Designing a nanobody against a BrnT family toxin

How can one binder suit a surface where aromatic and aliphatic side chains lie among charged ones? This site on a BrnT family toxin poses that problem across helix, strand and loop: covering oily groups can favor binding, but burying a charge without a partner is costly. All structures and binding outcomes here are computational predictions, and none comes from an assay.

Target sequence: MKVETTLYGIRFEWDSEKAATNLRKHGVSFEIAREAFFDPFVRVVEASGENEARDALIGMTREGRLLFVVHIEHTDEIFRLISARPATVAERRLYEDG

Starting nanobody: DVQLVESGGGLVQPGGSLRLSCAASGDTSNLLSLGWYRQAPGKQRELVATISIIGMIKYADSVKGRFTISRDNAKNTVYLQMNSLRPEDTAVYYCNAKFFVRGLSPVDYWGQGTLVTVSS

Here is the predicted structure of the unmutated complex.
């Protein structure tokens, strides 16, 4: 089932079953993952897999969690969330060196 | 377009205080953060403090405990209270605004800068 939501005027969508799986696997809700998009110091990086137009970002949530968030950017100003997890040590260094 | 207007710079003795202000005007609908950077002669511009719409406040280590950033949302104004000033705080201080832009990293807007000189 598709979930559609808005945070700070930006639209997000995701599959509810993928969100539940992501929460169980990584301990990160997609509701919280949206916050990383609004980190002024967010790092936009290219996600793996050139077969699909996916992007990734490394960004901080309101509570101070640094996340790696895979998403697809639609031309309709909607972000589709695919996965979200805590950043690795290497990803944190990339964010902090940046 | 967004305009940033700084004020409050000047000459002050070591141990003194100054308060910087920056008013943001124009289209602020996608604003992510307001903050302050500084640039001393011969050095690169460096972050001093930021305050974001998600409630994050960040300070450079060199100013923690001495400087305080605050924001008046009703006026779209950010303040930097600078206490216990030192000669090494001498720099041009720039107001910074970062904006959300779809498909890109946040975009920076800069004020023209206000000079702070700390000298006896």
């Amino acid at each position: 089932m598709k979930v559609e939501t808005t945070l700070y005027g930006i639209r997000f969508e995701w599959d509810s079953e993928k969100a539940a799986t992501n929460l169980r696997k990584h301990g990160v809700s997609f509701e919280i993952a949206r916050e990383a998009f609004f980190d002024p110091f967010v790092r936009v990086v290219e996600a793996s897999g050139e077969n699909e137009a996916r992007d990734a970002l490394i960004g901080m949530t309101r509570e101070g969690r640094l996340l790696f968030v895979v998403h697809i950017e639609h031309t309709d100003e909607i972000f589709r969330l695919i996965s979200a997890r805590p950043a690795t040590v290497a990803e944190r260094r990339l964010y902090e060196d940046g | 377009d967004v305009q940033l207007v700084e004020s409050g710079g000047g000459l002050v003795q070591p141990g003194g205080s100054l308060r910087l202000s920056c008013a943001a005007s124009g289209d602020t609908s996608n604003l992510l953060s307001l903050g302050w950077y500084r640039q001393a002669p011969g050095k690169q511009r460096e972050l001093v403090a930021t305050i974001s719409i998600i409630g994050m406040i960040k300070y450079a280590d060199s100013v923690k405990g001495r400087f305080t950033i605050s924001r008046d949302n009703a006026k779209n104004t950010v303040y930097l209270q600078m206490n216990s000033l030192r000669p090494e705080d001498t720099a041009v201080y720039y107001c910074n605004a970062k904006f959300f832009v779809r498909g890109l990293s946040p975009v920076d807007y800069w004020g023209q800068g206000t000079l702070v000189t700390v000298s006896s």

Residues are numbered sequentially along each chain, not by an antibody scheme. Every edit is in the nanobody, whose binding loops are CDR1, CDR2 and CDR3. Each variant is made from and compared with the template, the best design up to that point.

1. What does F100R+P106L do in CDR3? The variant is predicted to bind more tightly and becomes the template. R100 keeps the phenylalanine's contact with target I10 but not F79, while L106 stays on target P40 and leaves V42. Binder R102 loses its salt bridge to target E73, but binder L104 now packs against target F37 and V44, and binder I54 against target E35. The new hydrophobic packing may explain the gain, though neither edit can be credited alone.

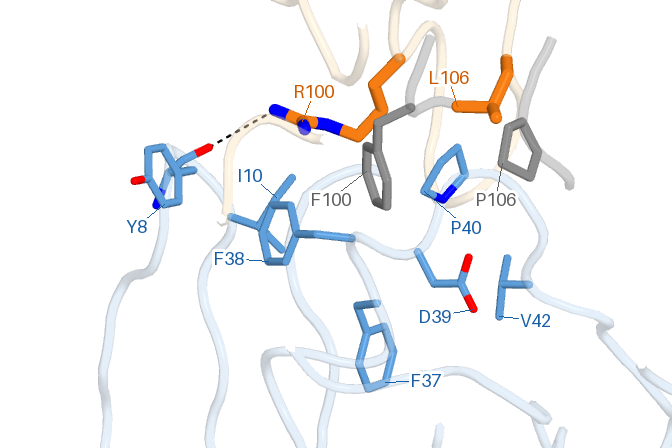
F100R+P106L, with old side chains in gray, new ones in orange and target residues, including I10, P40 and V42, in blue. Throughout, dashed lines are the polar contacts of just the one model drawn; the text counts only contacts that most of the models share.

2. How does I53L+R102N, in CDR2 and CDR3, fare? Computed binding goes down. L53 still rests on target Y8 but lacks the backbone hydrogen bond that I53 made to it. R102, salt-bridged to target D76 in this template, gives way to a neutral asparagine with no stable partner. Either loss could contribute.

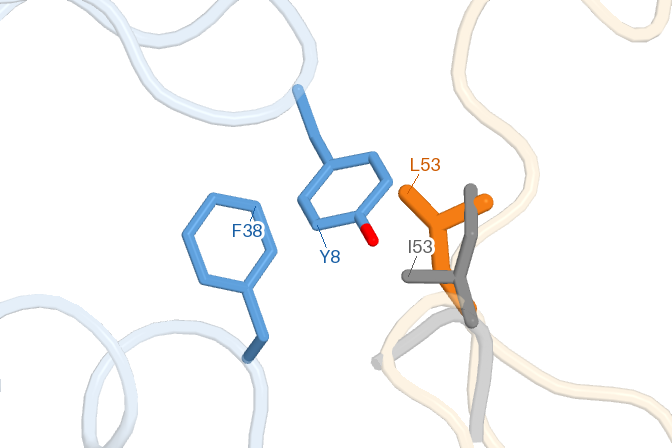
I53L beside target Y8 and F38.

3. What follows from K58R in CDR2 with G103E in CDR3? The pair is predicted to destabilize the complex. R58 preserves the packing on target F41 and adds a hydrogen bond to target Y95. However, where G103 only grazed the target, E103 presses a carboxylate close to target E73. Repulsion between the acids plausibly outweighs the new bond.

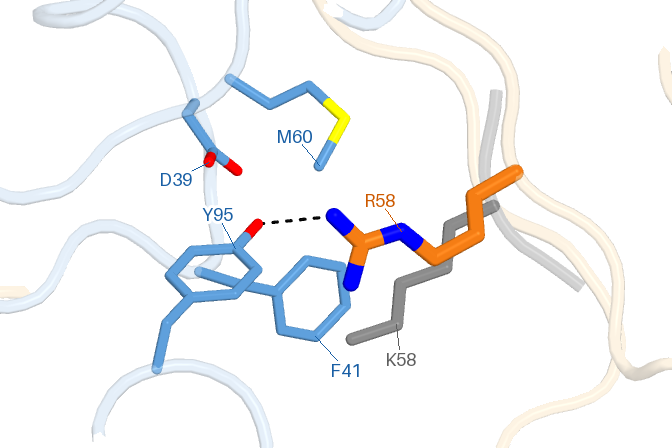
K58R near target F41 and Y95.

4. What happens with R100F+L104I in CDR3? The variant is predicted to bind far more weakly. F100 keeps target I10 and regains F79. I104 holds target F37, V44 and F79 but trades L57 for H71, while binder L32 and M56 come away from target P40. Isoleucine branches nearer the backbone than leucine and may fit this patch less well, but the edits are not tested separately.

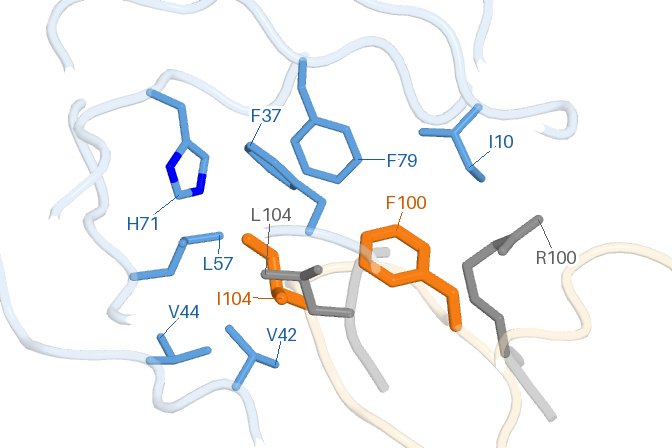
R100F+L104I among target I10, F37, V44, L57, H71 and F79.

5. How does the complex respond to T50W+I54N in CDR2? Computed binding falls sharply. W50 adds target P40 to the threonine's F41 contact, but binder L47 loses F41 and binder M56 loses P40. N54 stays on target Y8 and exchanges packing on target E35, F38 and R62 for hydrogen bonds involving the backbone. Crowding by tryptophan and poorer coverage of the F38 ring are both possible causes.

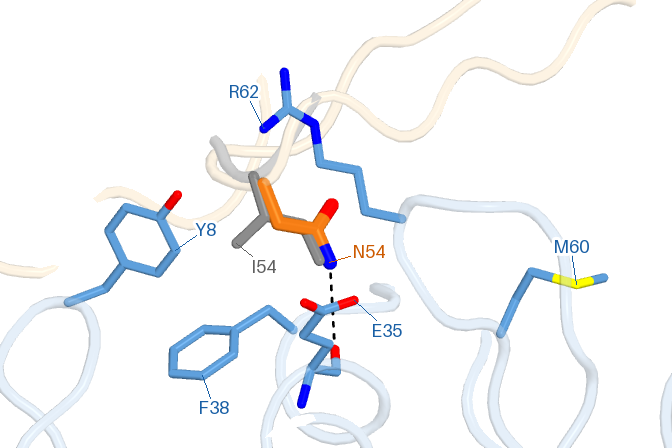
I54N with target Y8, E35, F38 and R62.

6. What is the effect of G55S in CDR2 with R100D in CDR3? They are predicted to destabilize the complex greatly. Serine, like glycine, only brushes target R62. D100 loses the arginine's packing on target I10, and binder M56 and L106 leave target P40. A short, negative side chain probably suits this oily spot with nearby acids poorly, although losing glycine's flexibility could also matter.

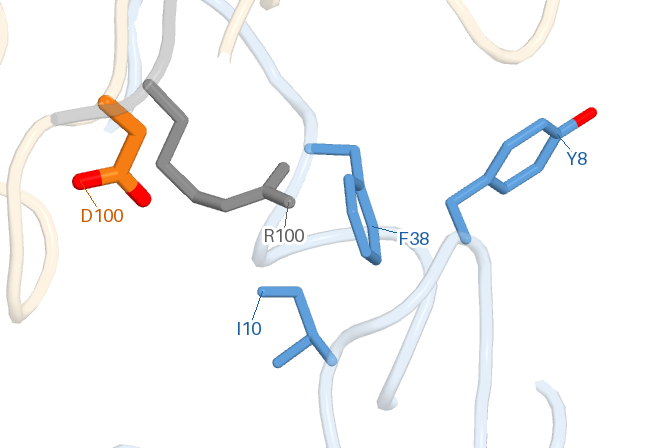
R100D near target Y8, I10 and F38.

7. What comes of S33Q in CDR1 with L104I in CDR3? The variant is predicted to bind much more weakly, and its position on the target cannot be modelled reliably. In the template, S33 sits against target P40 and L104 against target F37, V44, L57 and F79. Glutamine may be too large for the serine's place, but L104I also appears in variant 4, and no trustworthy contacts separate the possibilities.

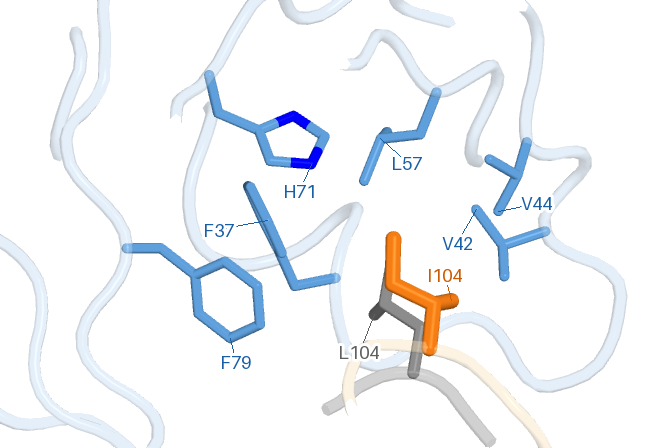
L104I with target F37, V44, L57 and F79.

8. What about N30R in CDR1 with S52N in CDR2? Computed binding goes up, and this becomes the template. N30 had no lasting contact, whereas R30 forms a salt bridge with target E77. S52 only skimmed target F38 and P40, whereas N52 hydrogen-bonds to the F38 backbone. Binder I53 also gains target F38, though binder M56 leaves P40. Both new side chains find complementary polar partners, so either or both may help.

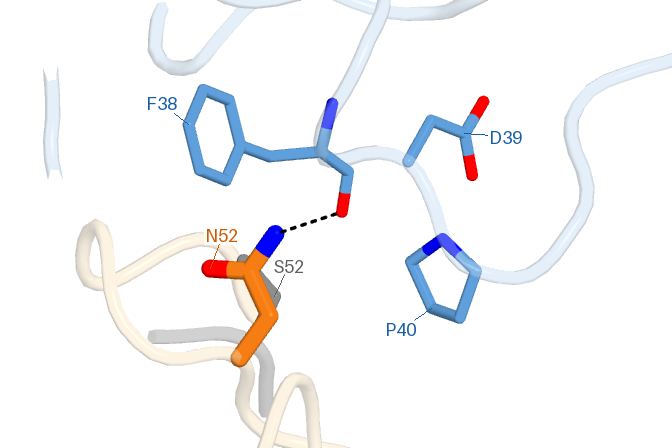
S52N beside target F38, D39 and P40.

9. How does L32S in CDR1 with V101S in CDR3 compare? The variant is predicted to bind far more weakly. L32 packed against target F38 and P40, while the small, polar S32 scarcely reaches F38. Position 101 has no consistent target contact with either side chain. Lost hydrophobic cover at 32 is the likelier cause, though 101 could affect the loop's shape.

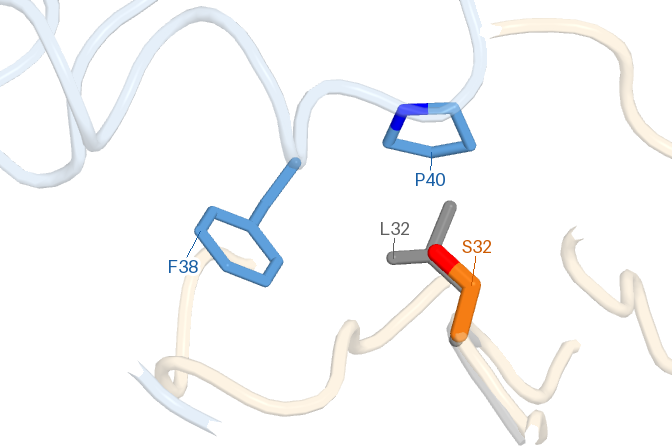
L32S next to target F38 and P40.

10. What do tyrosines in CDR2 and CDR3, I54Y+R102Y, bring? Computed binding drops steeply. Y54 keeps target Y8 and E35, hydrogen-bonding to the E35 backbone, but loses the isoleucine's packing on F38. Binder N52 also loses its bond to the F38 backbone. Y102 packs on target E77, where R102 had only grazed E73. As in variant 5, replacing I54 accompanies a loss at F38, suggesting that this contact matters.

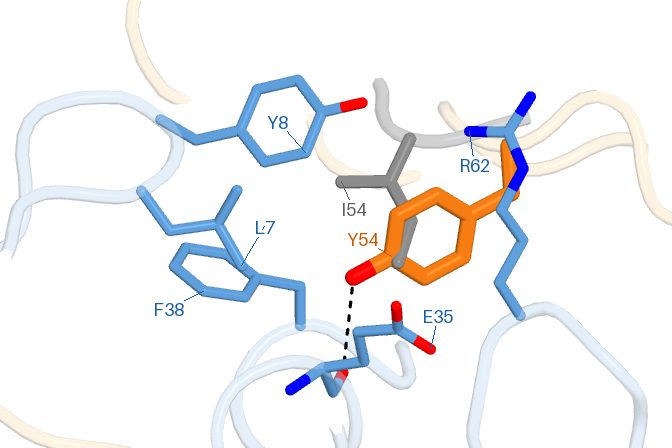
I54Y among target Y8, E35, F38 and R62.

11. What results from R30T in CDR1 with L104R in CDR3? The pair is predicted to destabilize the complex severely. T30 gives up the salt bridge to target E77. R104 keeps target F37, V44 and F79, loses L57, and gains salt bridges to target D55 and E73 and a hydrogen bond to H71. These bonds may not repay the cost of burying a charge, though the loss at 30 clouds that inference.

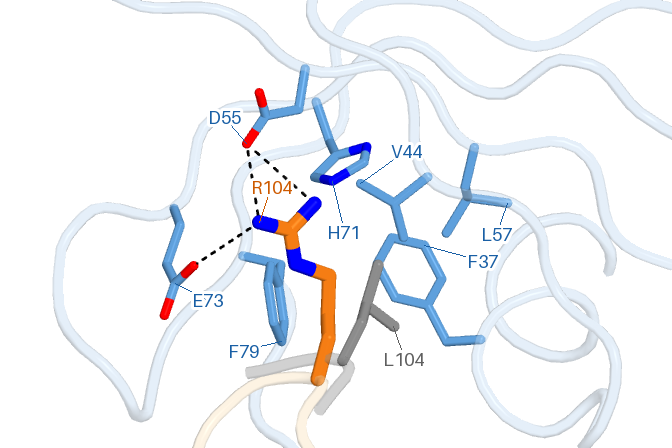
L104R with target F37, V44, D55, H71, E73 and F79.

12. What does N52Y alone do in CDR2? It is predicted to make binding much weaker. Y52 packs on target P40 and F41 but forfeits the hydrogen bond to the target F38 backbone. Nearby contacts shift too: binder I53 gains a backbone bond to target Y8, while binder I54 leaves target E35. This position appears to suit a compact polar group better than a bulky ring.

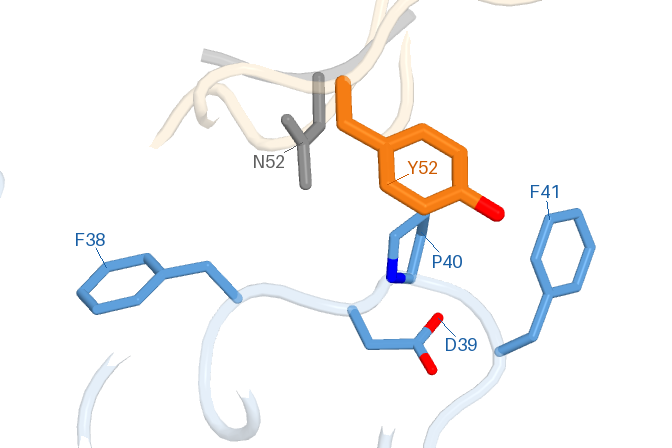
N52Y near target F38, P40 and F41.

13. How does S33R in CDR1 fare? Computed binding goes down sharply, and no dependable binding pose emerges. S33 lay against target P40, but the arginine's contacts cannot be read. Together with variant 7, this suggests little room for a long side chain here.

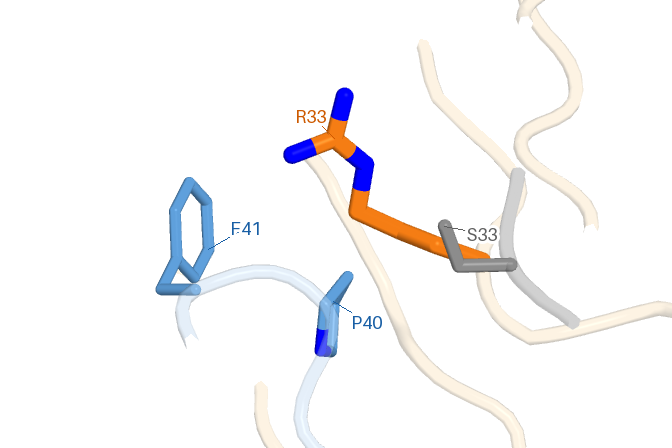
S33R with target P40 and F41.

14. What is the result of L104K in CDR3? It is predicted to destabilize the complex greatly. Leucine packed on target F37, V44, L57 and F79, whereas lysine makes only glancing contact with V44. Binder R100 also moves off target I10 and hydrogen-bonds to the F37 backbone. This lone edit supports the inference that the patch favors a well-fitted hydrocarbon over a charge.

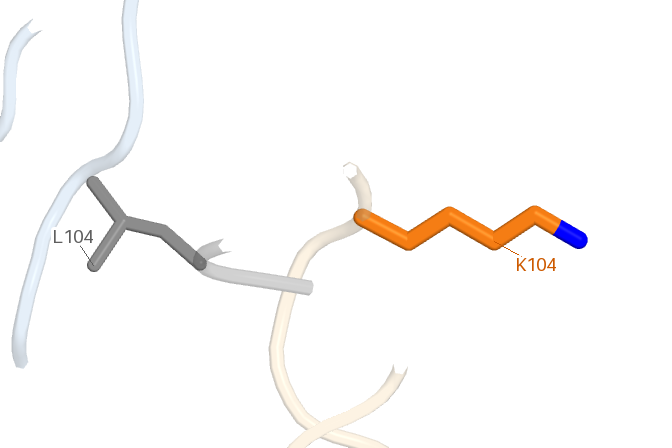
L104K, with the old binder laid onto the new pose and no target residue close enough to draw.

15. What happens with I53V in CDR2 and L106S in CDR3? The variant is predicted to bind more weakly. V53 retains the isoleucine's contacts with target Y8 and F38, and binder I54 gains target L7. S106, however, loses the leucine's hold on target P40, as does binder L32. Thinner packing around that proline is a reasonable explanation.

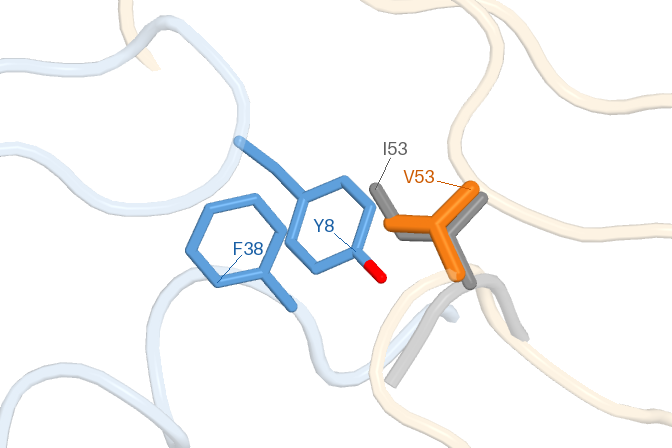
I53V beside target Y8 and F38.

16. What does R102G do in CDR3? Computed binding stays about the same, and the template is retained. Arginine and glycine alike make only marginal contact with target E73. The side chain seems dispensable in this template, despite its salt bridges in earlier ones.

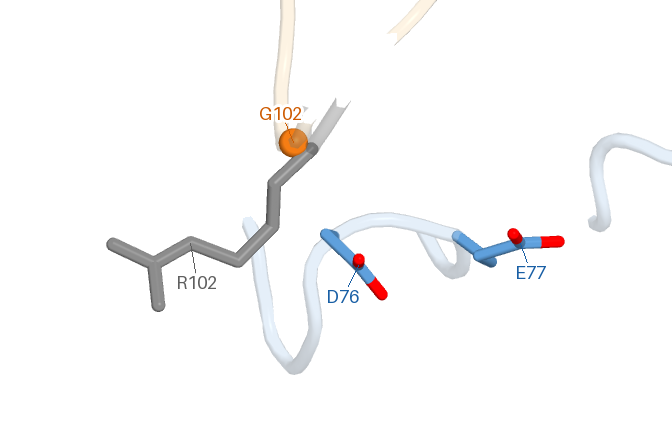
R102G near target D76 and E77.

17. How does L32N in CDR1 with L106I in CDR3 compare? The pair is predicted to destabilize the complex. N32 replaces packing on target F38 and P40 with a hydrogen bond to the F38 backbone, and I106 fails to keep the leucine's contact with P40. One new bond apparently does not compensate for uncovering the proline.

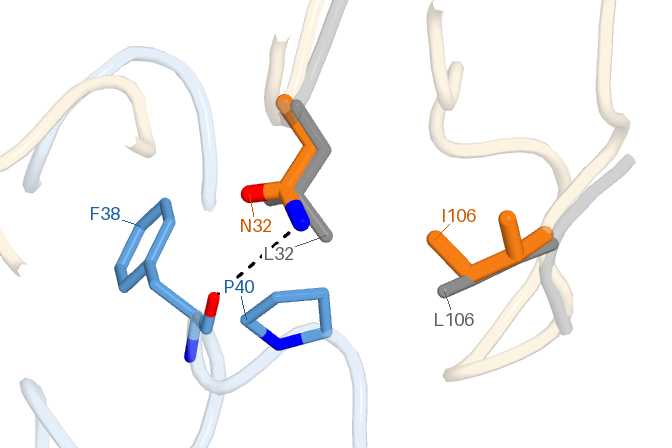
L32N+L106I around target F38 and P40.

18. What follows from M56G in CDR2? The variant is predicted to bind more tightly and becomes the template. M56 packed on target D39, M60, T61 and R62, while G56 just brushes R62. Binder I54 loses its backbone bond to target R62, and binder L104 leaves target L57. These losses do not explain the gain; glycine might relieve crowding or loop strain.

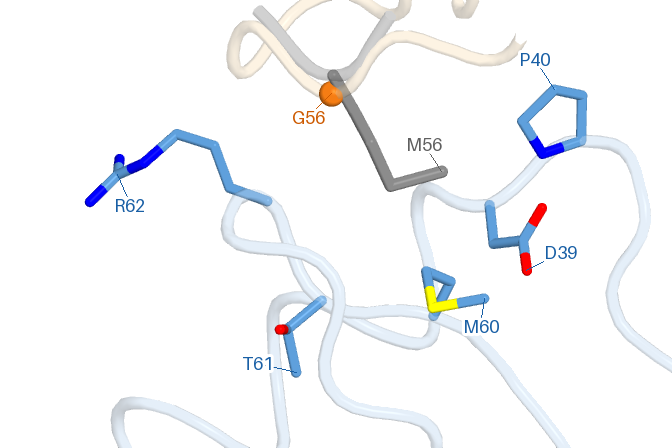
M56G with target D39, M60, T61 and R62.

The best design overall carries N30R+S52N+M56G+F100R+P106L. It is predicted to bind far more tightly than the starting nanobody, with a confidently modelled interface.

Final sequence: DVQLVESGGGLVQPGGSLRLSCAASGDTSRLLSLGWYRQAPGKQRELVATINIIGGIKYADSVKGRFTISRDNAKNTVYLQMNSLRPEDTAVYYCNAKFRVRGLSLVDYWGQGTLVTVSS

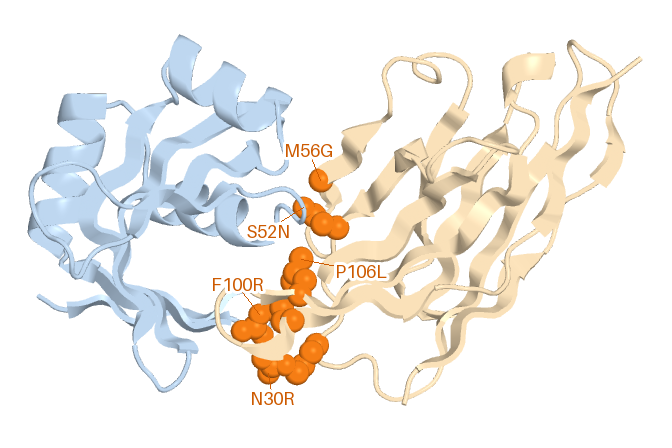
The whole final complex, with the target pale blue, the binder pale orange and side chains that differ from the start as orange spheres.

What does this target want from a binder? The predictions favor close, mostly nonpolar packing. Binder L32, I53 and I54 cover target F38, with the isoleucines also on Y8. Binder L32, S33, K98 and L106 surround target P40, while binder L47, T50 and K58 meet target F41. Binder L104 sits against target F37, V44 and F79, where no tested replacement is favored.

Around this packing, the predictions favor a few well-placed polar groups: binder N52 bonds to the target F38 backbone, and binder R30 and R100 form salt bridges with target E77, with R100 also resting on I10. Glycine is favored over methionine at binder position 56, and 102 needs no side chain. The predictions argue against long or bulky residues at binder 33 and 52 and lysine at 104. Less certainly, because the edits came in pairs, they disfavor acids at 100 and 103, arginine at 104, and polar replacements at 32, 54 and 106.